# Substitutions in a nanobody against cold shock-like protein CspD

The target was the cold shock-like protein CspD from Gammaproteobacteria.

Target sequence: MAVGKVKWFNNAKGFGFIVPEDGGEDIFAHYSTIQMEGYRSLKAGQEVTYDVQQGPKGLHAENIGFLEEPER

Starting nanobody, numbered sequentially along the chain: DVQLVESGGGLVQPGGSLRLSCAASGFTSSSRVLGWFRQAPGKEREFIGAIRWITGKTYYADSEQGRFTISRDNSKNTLYLQMNSLRPEDTAVYYCAKLRVIQINVAPISYYGYWGQGTLVTVSS

Structure prediction before any mutation:
Amino acid sequence: MAVGKVKWFNNAKGFGFIVPEDGGEDIFAHYSTIQMEGYRSLKAGQEVTYDVQQGPKGLHAENIGFLEEPER
Amino acid sequence: DVQLVESGGGLVQPGGSLRLSCAASGFTSSSRVLGWFRQAPGKEREFIGAIRWITGKTYYADSEQGRFTISRDNSKNTLYLQMNSLRPEDTAVYYCAKLRVIQINVAPISYYGYWGQGTLVTVSS
């Protein structure tokens, strides 16, 4: 499981990119890999969890979820 | 602060029953998911099941054989694990845990960010 922040996400086209917390290439994010009921888009700056997969056009995210804020 | 405290562990004979409790405090999230894990000697910590607090929907590991039931009591803010037909292989330290990830899949251990200290269950004649 990796953590990153949404760089941008185009709601109309249903894709965007994630900036990994630990650096490296931006990770492609498609709405179909969002694993939260009722979610089909992301917002820039949103902290997300994901699995990295090597795709034909580069790295892409699988199993996208939200990272909760620490409870206090 | 988030706190999870397990209790109810002990020595039980094979075929017996035991109910574990997890007192939960410090949570403000409406999307709470609490789960049970166990770790037998020399083995990795494994998922037993979880419950979505608001809805009461339960999830069990694929290996679960229907002997364990997860429930909660909102008024006491307490998670329960009812264990029936206990076997020596159920001997383990049992942990309650809370997800730190909002996700449809609740089984991956890496998604749990808050842990109790565990309660020991020994099943022996």

All structures and effects on binding described here were computed, not measured.

## Tyrosine in place of Arg100

The first candidate put tyrosine in place of Arg100 in the nanobody's CDR3, and it ranked worse than the starting design, which remained the template. The arginine had rested against the target's Leu67 while its backbone hydrogen-bonded to that of Glu68. The variant could not be placed on the target with confidence, so it is only an inference that a rigid ring fitted here less well than a long, flexible, positive side chain.

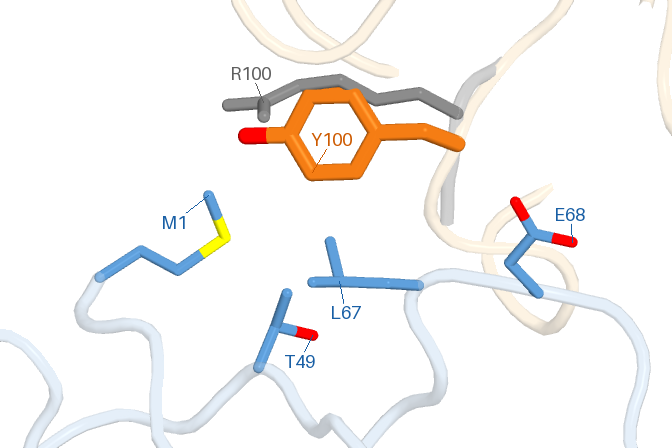
Tyrosine in place of Arg100 near the target's Leu67 and Glu68, with the old side chain in gray, the new one in orange and target residues in blue. Each close-up shows one of several predicted models, with close polar atoms joined by dashes; a bond that most other predictions lack is treated as absent in the text.

## Threonine in place of Gln103

Threonine in place of Gln103, also in CDR3, was predicted to impair binding. Glutamine had lain against the target's Gln35 and hydrogen-bonded to the backbone of Asn63. Threonine may be too short to reach that backbone, although no reliable model of the complex emerged to show it.

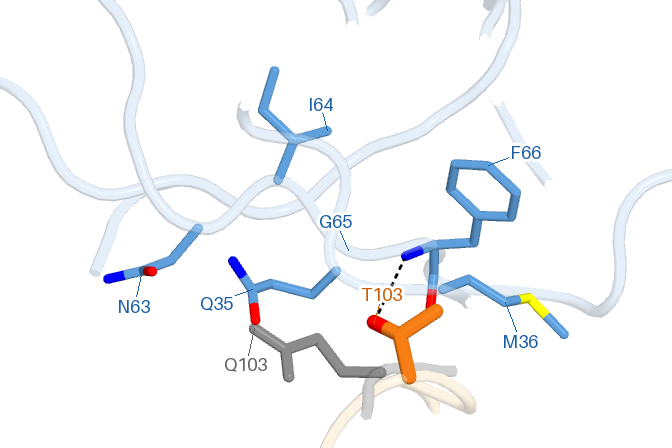
Threonine in place of Gln103, with the target's Gln35, Met36 and Asn63 to Phe66.

## Leucine in place of Ile102

With leucine in place of Ile102 in CDR3, predicted affinity fell. Isoleucine had made a backbone-to-backbone hydrogen bond with the target's Phe66, a strand residue, and packed against both Phe66 and Glu68. The variant's binding mode was uncertain. Leucine has the same size and similar hydrophobicity but branches farther from the backbone, which suggests that shape mattered here.

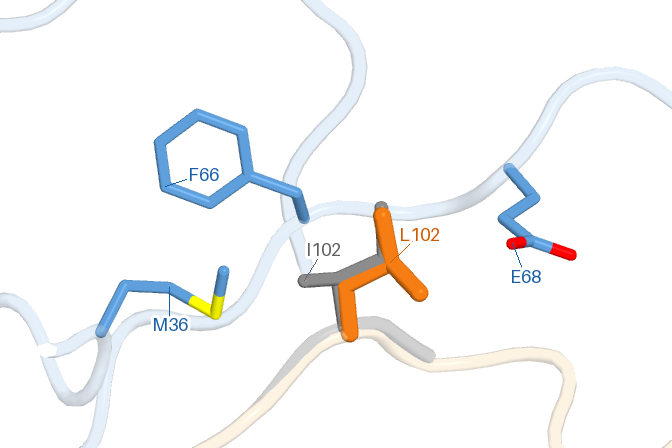
Leucine in place of Ile102, beside the target's Met36, Phe66 and Glu68.

## Leucine in place of Arg100

Leucine in place of Arg100 in CDR3 had a negative predicted effect. In principle it could have kept the arginine's packing on the target's Leu67 and the backbone bond to Glu68, but the modelling gave no trustworthy arrangement. Both leucine and tyrosine removed a positive charge beside an acidic stretch of the target, a plausible shared cause.

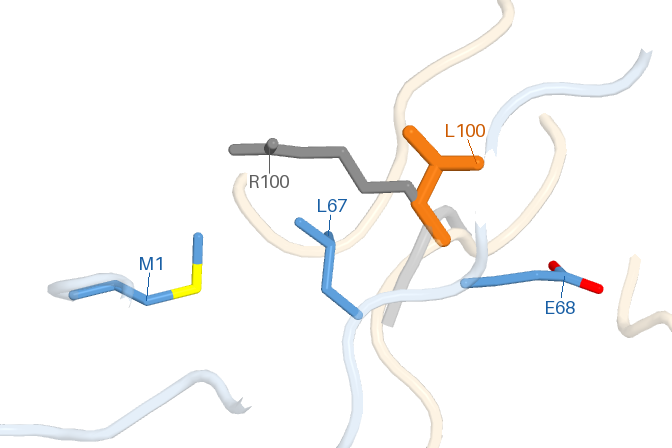
Leucine in place of Arg100, with the target's Met1, Leu67 and Glu68.

## Glutamate in place of Gln103

The candidate with glutamate in place of Gln103 in CDR3 ranked worse than the template. Glutamate has nearly the shape of the glutamine that packed on the target's Gln35, but it lacks the amide donor that probably served the bond to the Asn63 backbone. It also adds a negative charge. Either could have been responsible, since the variant's position on the target was unresolved.

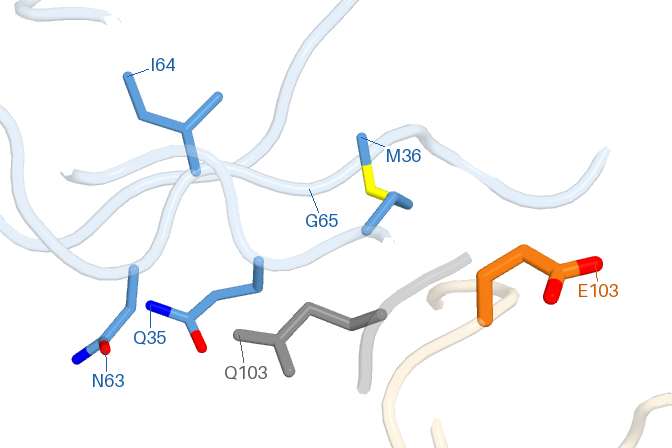
Glutamate in place of Gln103, shown with the target's Gln35, Asn63 and their neighbours.

## Methionine in place of Tyr114

Methionine in place of Tyr114, at the end of CDR3, left predicted binding about the same. Tyrosine had hydrogen-bonded to the backbone of the target's Glu71, whereas methionine made no lasting contact. The binder's Ser31 also lost its bond to the target's Glu68, and Arg100 its packing on the target's Leu67. The contacts did not explain why these losses cost so little, and the template kept its tyrosine.

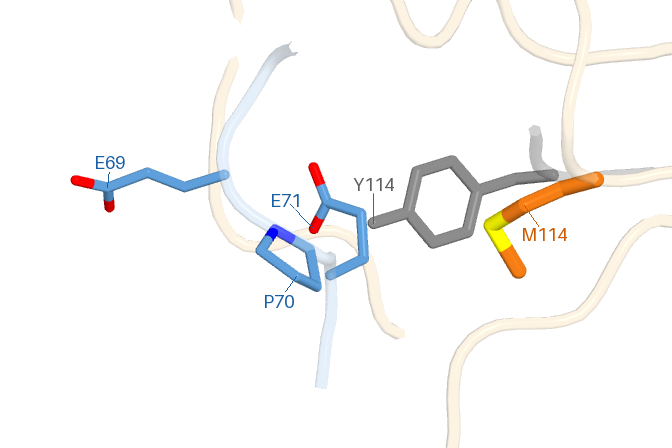
Methionine in place of Tyr114, near the target's Glu69, Pro70 and Glu71.

## Phenylalanine in place of Ser110

Phenylalanine in place of Ser110 in CDR3 was predicted to impair binding. The serine had only grazed the target's Met1, so there was little direct contact to lose. A bulky ring may have crowded that spot or disturbed the loop, but the modelled complex was too uncertain to tell.

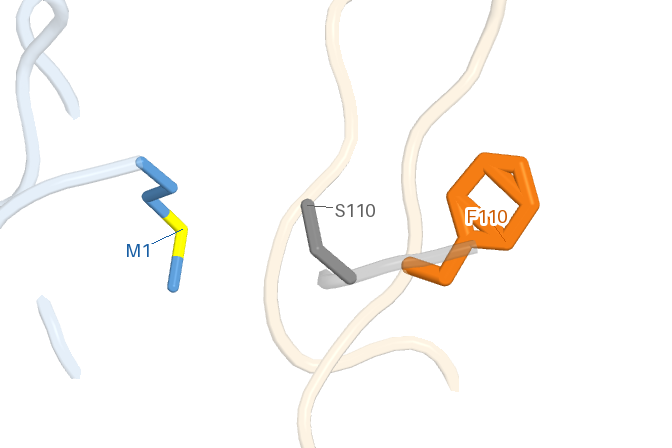
Phenylalanine in place of Ser110 near the target's Met1, with the variant superposed on the template's pose.

## Methionine in place of Ile104

Predicted affinity fell with methionine in place of Ile104 in CDR3. The isoleucine had packed on the target's Gln35, and their backbones had shared a hydrogen bond. Methionine is also hydrophobic, but it is unbranched and more flexible, and may have held this segment less firmly. No dependable structure was available to check that reading.

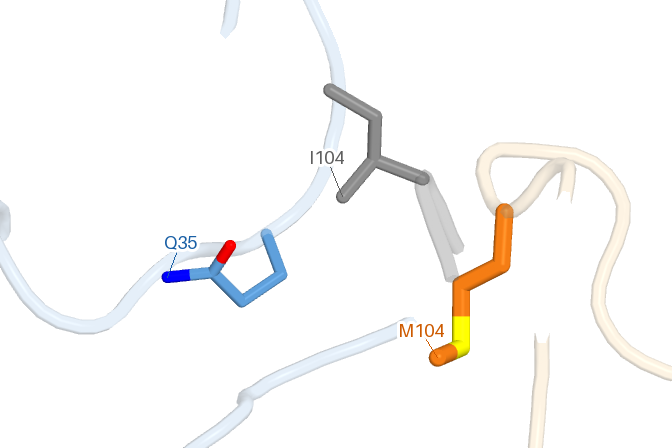
Methionine in place of Ile104 beside the target's Gln35, with the variant overlaid on the template's pose.

## Serine in place of Ile104

For serine in place of Ile104, the predicted effect was negative. This small polar residue offers little surface to replace isoleucine's packing on the target's Gln35, and the candidate found no well-defined position. Together with methionine, it suggested that this CDR3 site preferred a hydrophobic side chain branched close to the backbone.

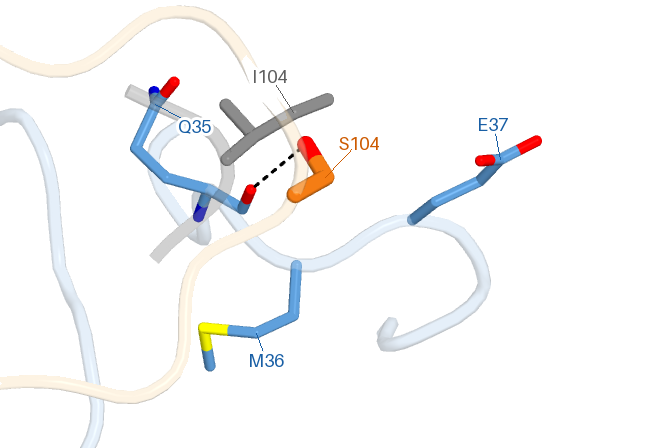
Serine in place of Ile104, with the target's Gln35, Met36 and Glu37.

## Glutamine in place of Ser31

In CDR1, glutamine in place of Ser31 ranked about level with the template and was not carried forward. Serine had hydrogen-bonded to the target's Glu68, while glutamine made no persistent contact. That bond seemed dispensable, perhaps because the binder's Ser29 and Lys98 also engaged Glu68.

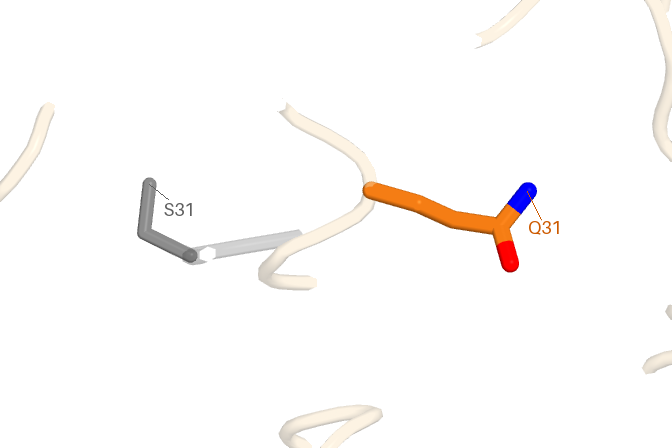
Glutamine in place of Ser31, with the template laid onto the variant's pose and no target residue near enough to draw.

## Threonine in place of Ile102

Threonine in place of Ile102 in CDR3 ranked worse. It keeps isoleucine's beta-branching but is smaller and carries a hydroxyl, leaving less nonpolar surface for the target's Phe66 and Glu68. The complex could not be modelled reliably, but branching alone was apparently not enough.

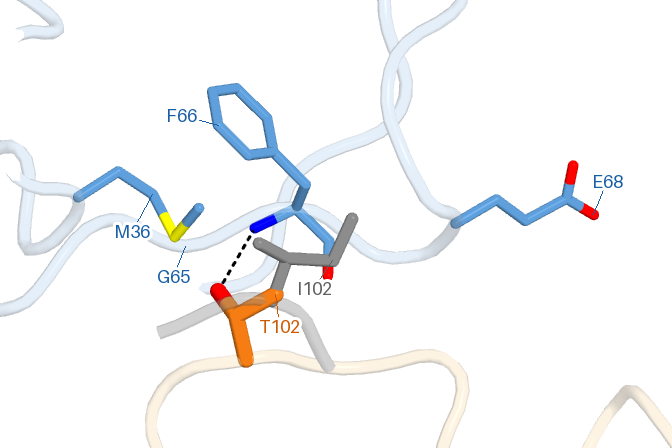
Threonine in place of Ile102, among the target's Met36, Gly65, Phe66 and Glu68.

## Phenylalanine in place of Ile102

Putting phenylalanine in place of Ile102 was predicted to impair binding. An aromatic ring might have stacked on the target's Phe66, where isoleucine had packed, yet no convincing arrangement appeared. With leucine, threonine and phenylalanine all ranking lower, this CDR3 position seemed to need isoleucine's particular combination of size, branching and hydrophobicity.

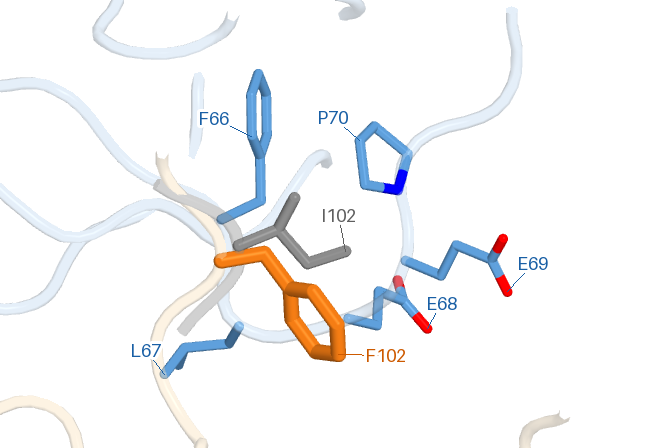
Phenylalanine in place of Ile102, alongside the target's Phe66 to Pro70.

## Asparagine in place of Leu99

Asparagine in place of Leu99 in CDR3 was predicted to improve binding, and this candidate became the template. Both residues only brushed the target's Glu68, and the differences lay elsewhere. The binder's Ile102 gained packing on the target's Met36, while in CDR1 Thr28 lost its hydrogen bonds to the target's Glu71 and Ser31 its bond to Glu68. Direct contacts at position 99 did not explain the gain. Asparagine may have changed the backbone preferences near the base of CDR3, letting the loop settle differently.

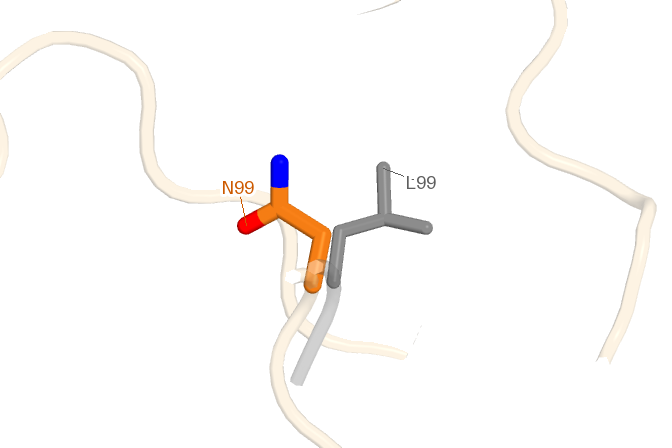
Asparagine in place of Leu99, with no target residue close enough to be shown.

## Aspartate in place of Ser110

On the Asn99 template, aspartate in place of Ser110 in CDR3 had a neutral predicted effect, and serine was retained. In this background serine packed on the target's Met1, and aspartate did the same. Set beside the earlier phenylalanine, this suggested that the site accepted small polar residues more readily than bulky ones, with no benefit from a negative charge.

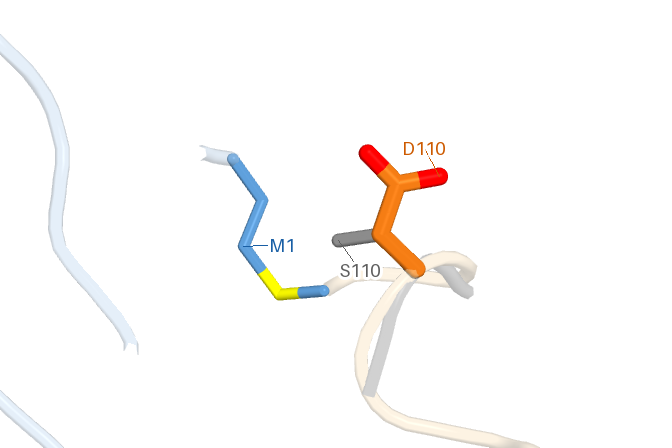
Aspartate in place of Ser110, next to the target's Met1.

## Threonine in place of Gln103, with Asn99 present

Threonine in place of Gln103, now made on the Asn99 template, again ranked worse. This time the contacts could be read: threonine still touched the target's Gln35 but lacked the hydrogen bond to the Asn63 backbone. Nearby in CDR3, Val101 gained packing on the target's Gly65, while Ile102 lost its packing on Phe66. This supported the idea that glutamine's reach and amide donor both mattered, since threonine lacks the reach and glutamate the donor.

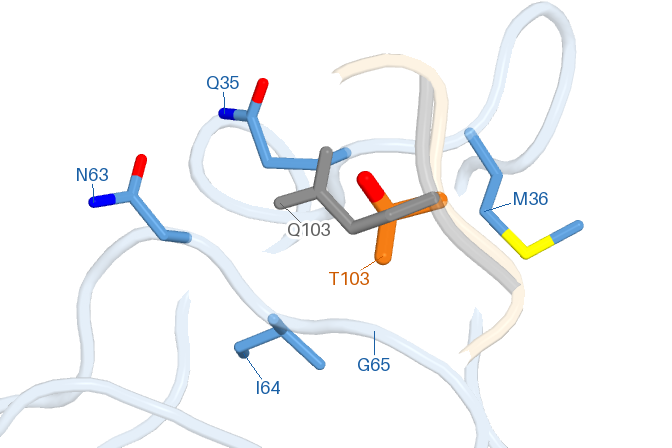
Threonine in place of Gln103 on the Asn99 template, with the target's Gln35, Met36 and Asn63 to Gly65.

## Lysine in place of Tyr114

With lysine in place of Tyr114 in CDR3, predicted affinity fell. In this template the tyrosine both packed on the target's Glu71 and hydrogen-bonded to its backbone. Lysine formed no stable contact, despite the acidic residues nearby. In CDR1, Thr28 regained a hydrogen bond to Glu71, while Phe27 lost its packing there. Methionine had also given up the tyrosine's contact without a clear penalty, so the difference may have come from lysine itself or from the changed template.

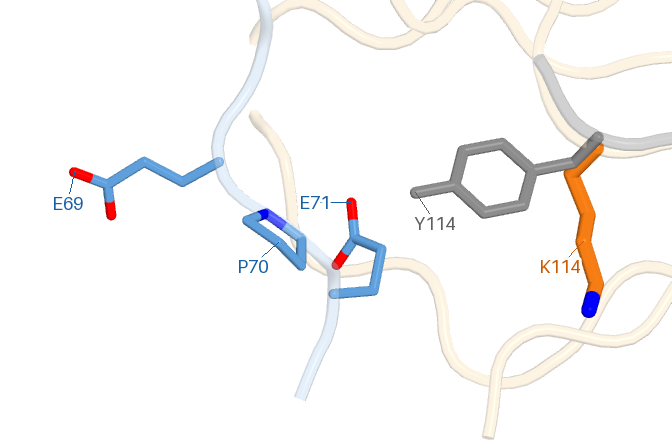
Lysine in place of Tyr114, near the target's Glu69, Pro70 and Glu71.

## Arginine in place of Pro108

With arginine in place of Pro108 in CDR3, predicted affinity rose, and the substitution was kept alongside Asn99. Proline had made no sustained contact with the target, whereas arginine formed a salt bridge with Asp51 on one of its strands. The binder's Val101 also gained packing on the target's Gly65, and Phe27 lost its packing on Glu71. A long cationic side chain reaching a carboxylate is the simplest explanation, though removing proline's constraint on the loop may have contributed.

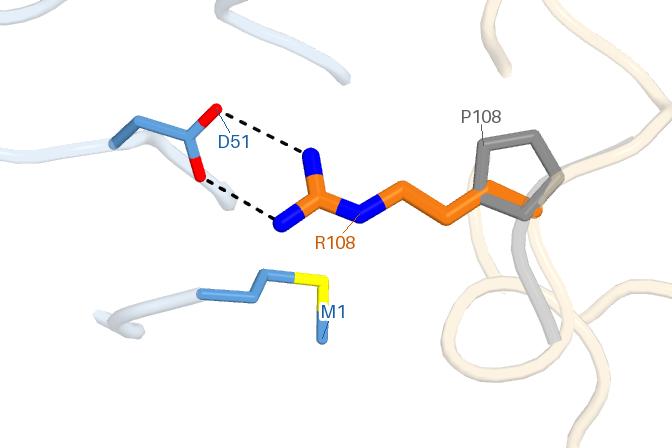
Arginine in place of Pro108, with the target's Met1 and Asp51.

## The design with Asn99 and Arg108

The best design overall carried asparagine in place of Leu99 and arginine in place of Pro108. It ranked far better than the start, and its interface was predicted with moderate confidence.

Final sequence: DVQLVESGGGLVQPGGSLRLSCAASGFTSSSRVLGWFRQAPGKEREFIGAIRWITGKTYYADSEQGRFTISRDNSKNTLYLQMNSLRPEDTAVYYCAKNRVIQINVARISYYGYWGQGTLVTVSS

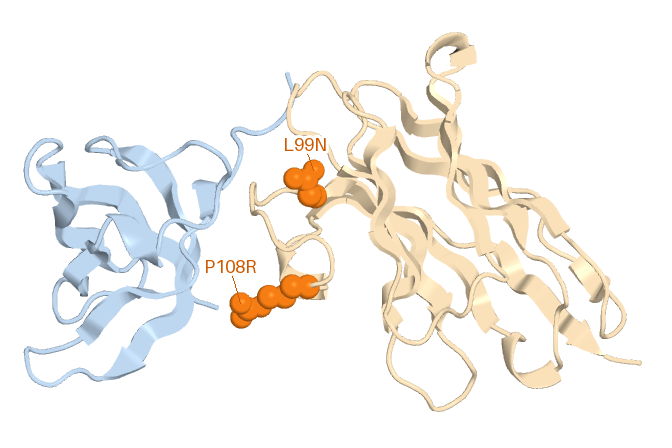
The whole final complex, with the target in pale blue, the nanobody in pale orange and the side chains of Asn99 and Arg108 as orange spheres.

## What the predictions favored against CspD

The predictions favored an interface carried by CDR3, with the backbones of Arg100, Ile102 and Ile104 hydrogen-bonded to those of the target's Glu68, Phe66 and Gln35, respectively. Side chains mattered throughout this segment. The preferred ones were a long, positive arginine at 100, a branched, hydrophobic isoleucine at both 102 and 104, and a glutamine at 103 able to reach the backbone of the target's Asn63. Every replacement tried at these positions ranked worse, even the conservative ones.

Around that core, the predictions favored asparagine over leucine at 99, probably for an indirect reason, and arginine at 108 to pair with the target's Asp51. Position 110 accepted a small polar residue against the target's Met1. In the final model the binder's Lys98 also formed a salt bridge with Glu68, Val101 packed on Thr49 and Gly65, and Tyr111 lay against Met1, while Val2, Thr28 and Ser29 met the target's acidic tail. Those binder positions were not varied, so their preferences remained untested.

Some contacts with that tail looked negotiable, notably the hydrogen bond from Ser31. The changes to avoid, by these predictions, were those that removed the charge at 100, altered the side-chain shape at 102 or 104, took away the amide at 103, or introduced a bulky ring at 110 or lysine at 114. Added positive charge was favored at 108, where it found a specific partner, but not at 114, where it merely lay near acidic residues.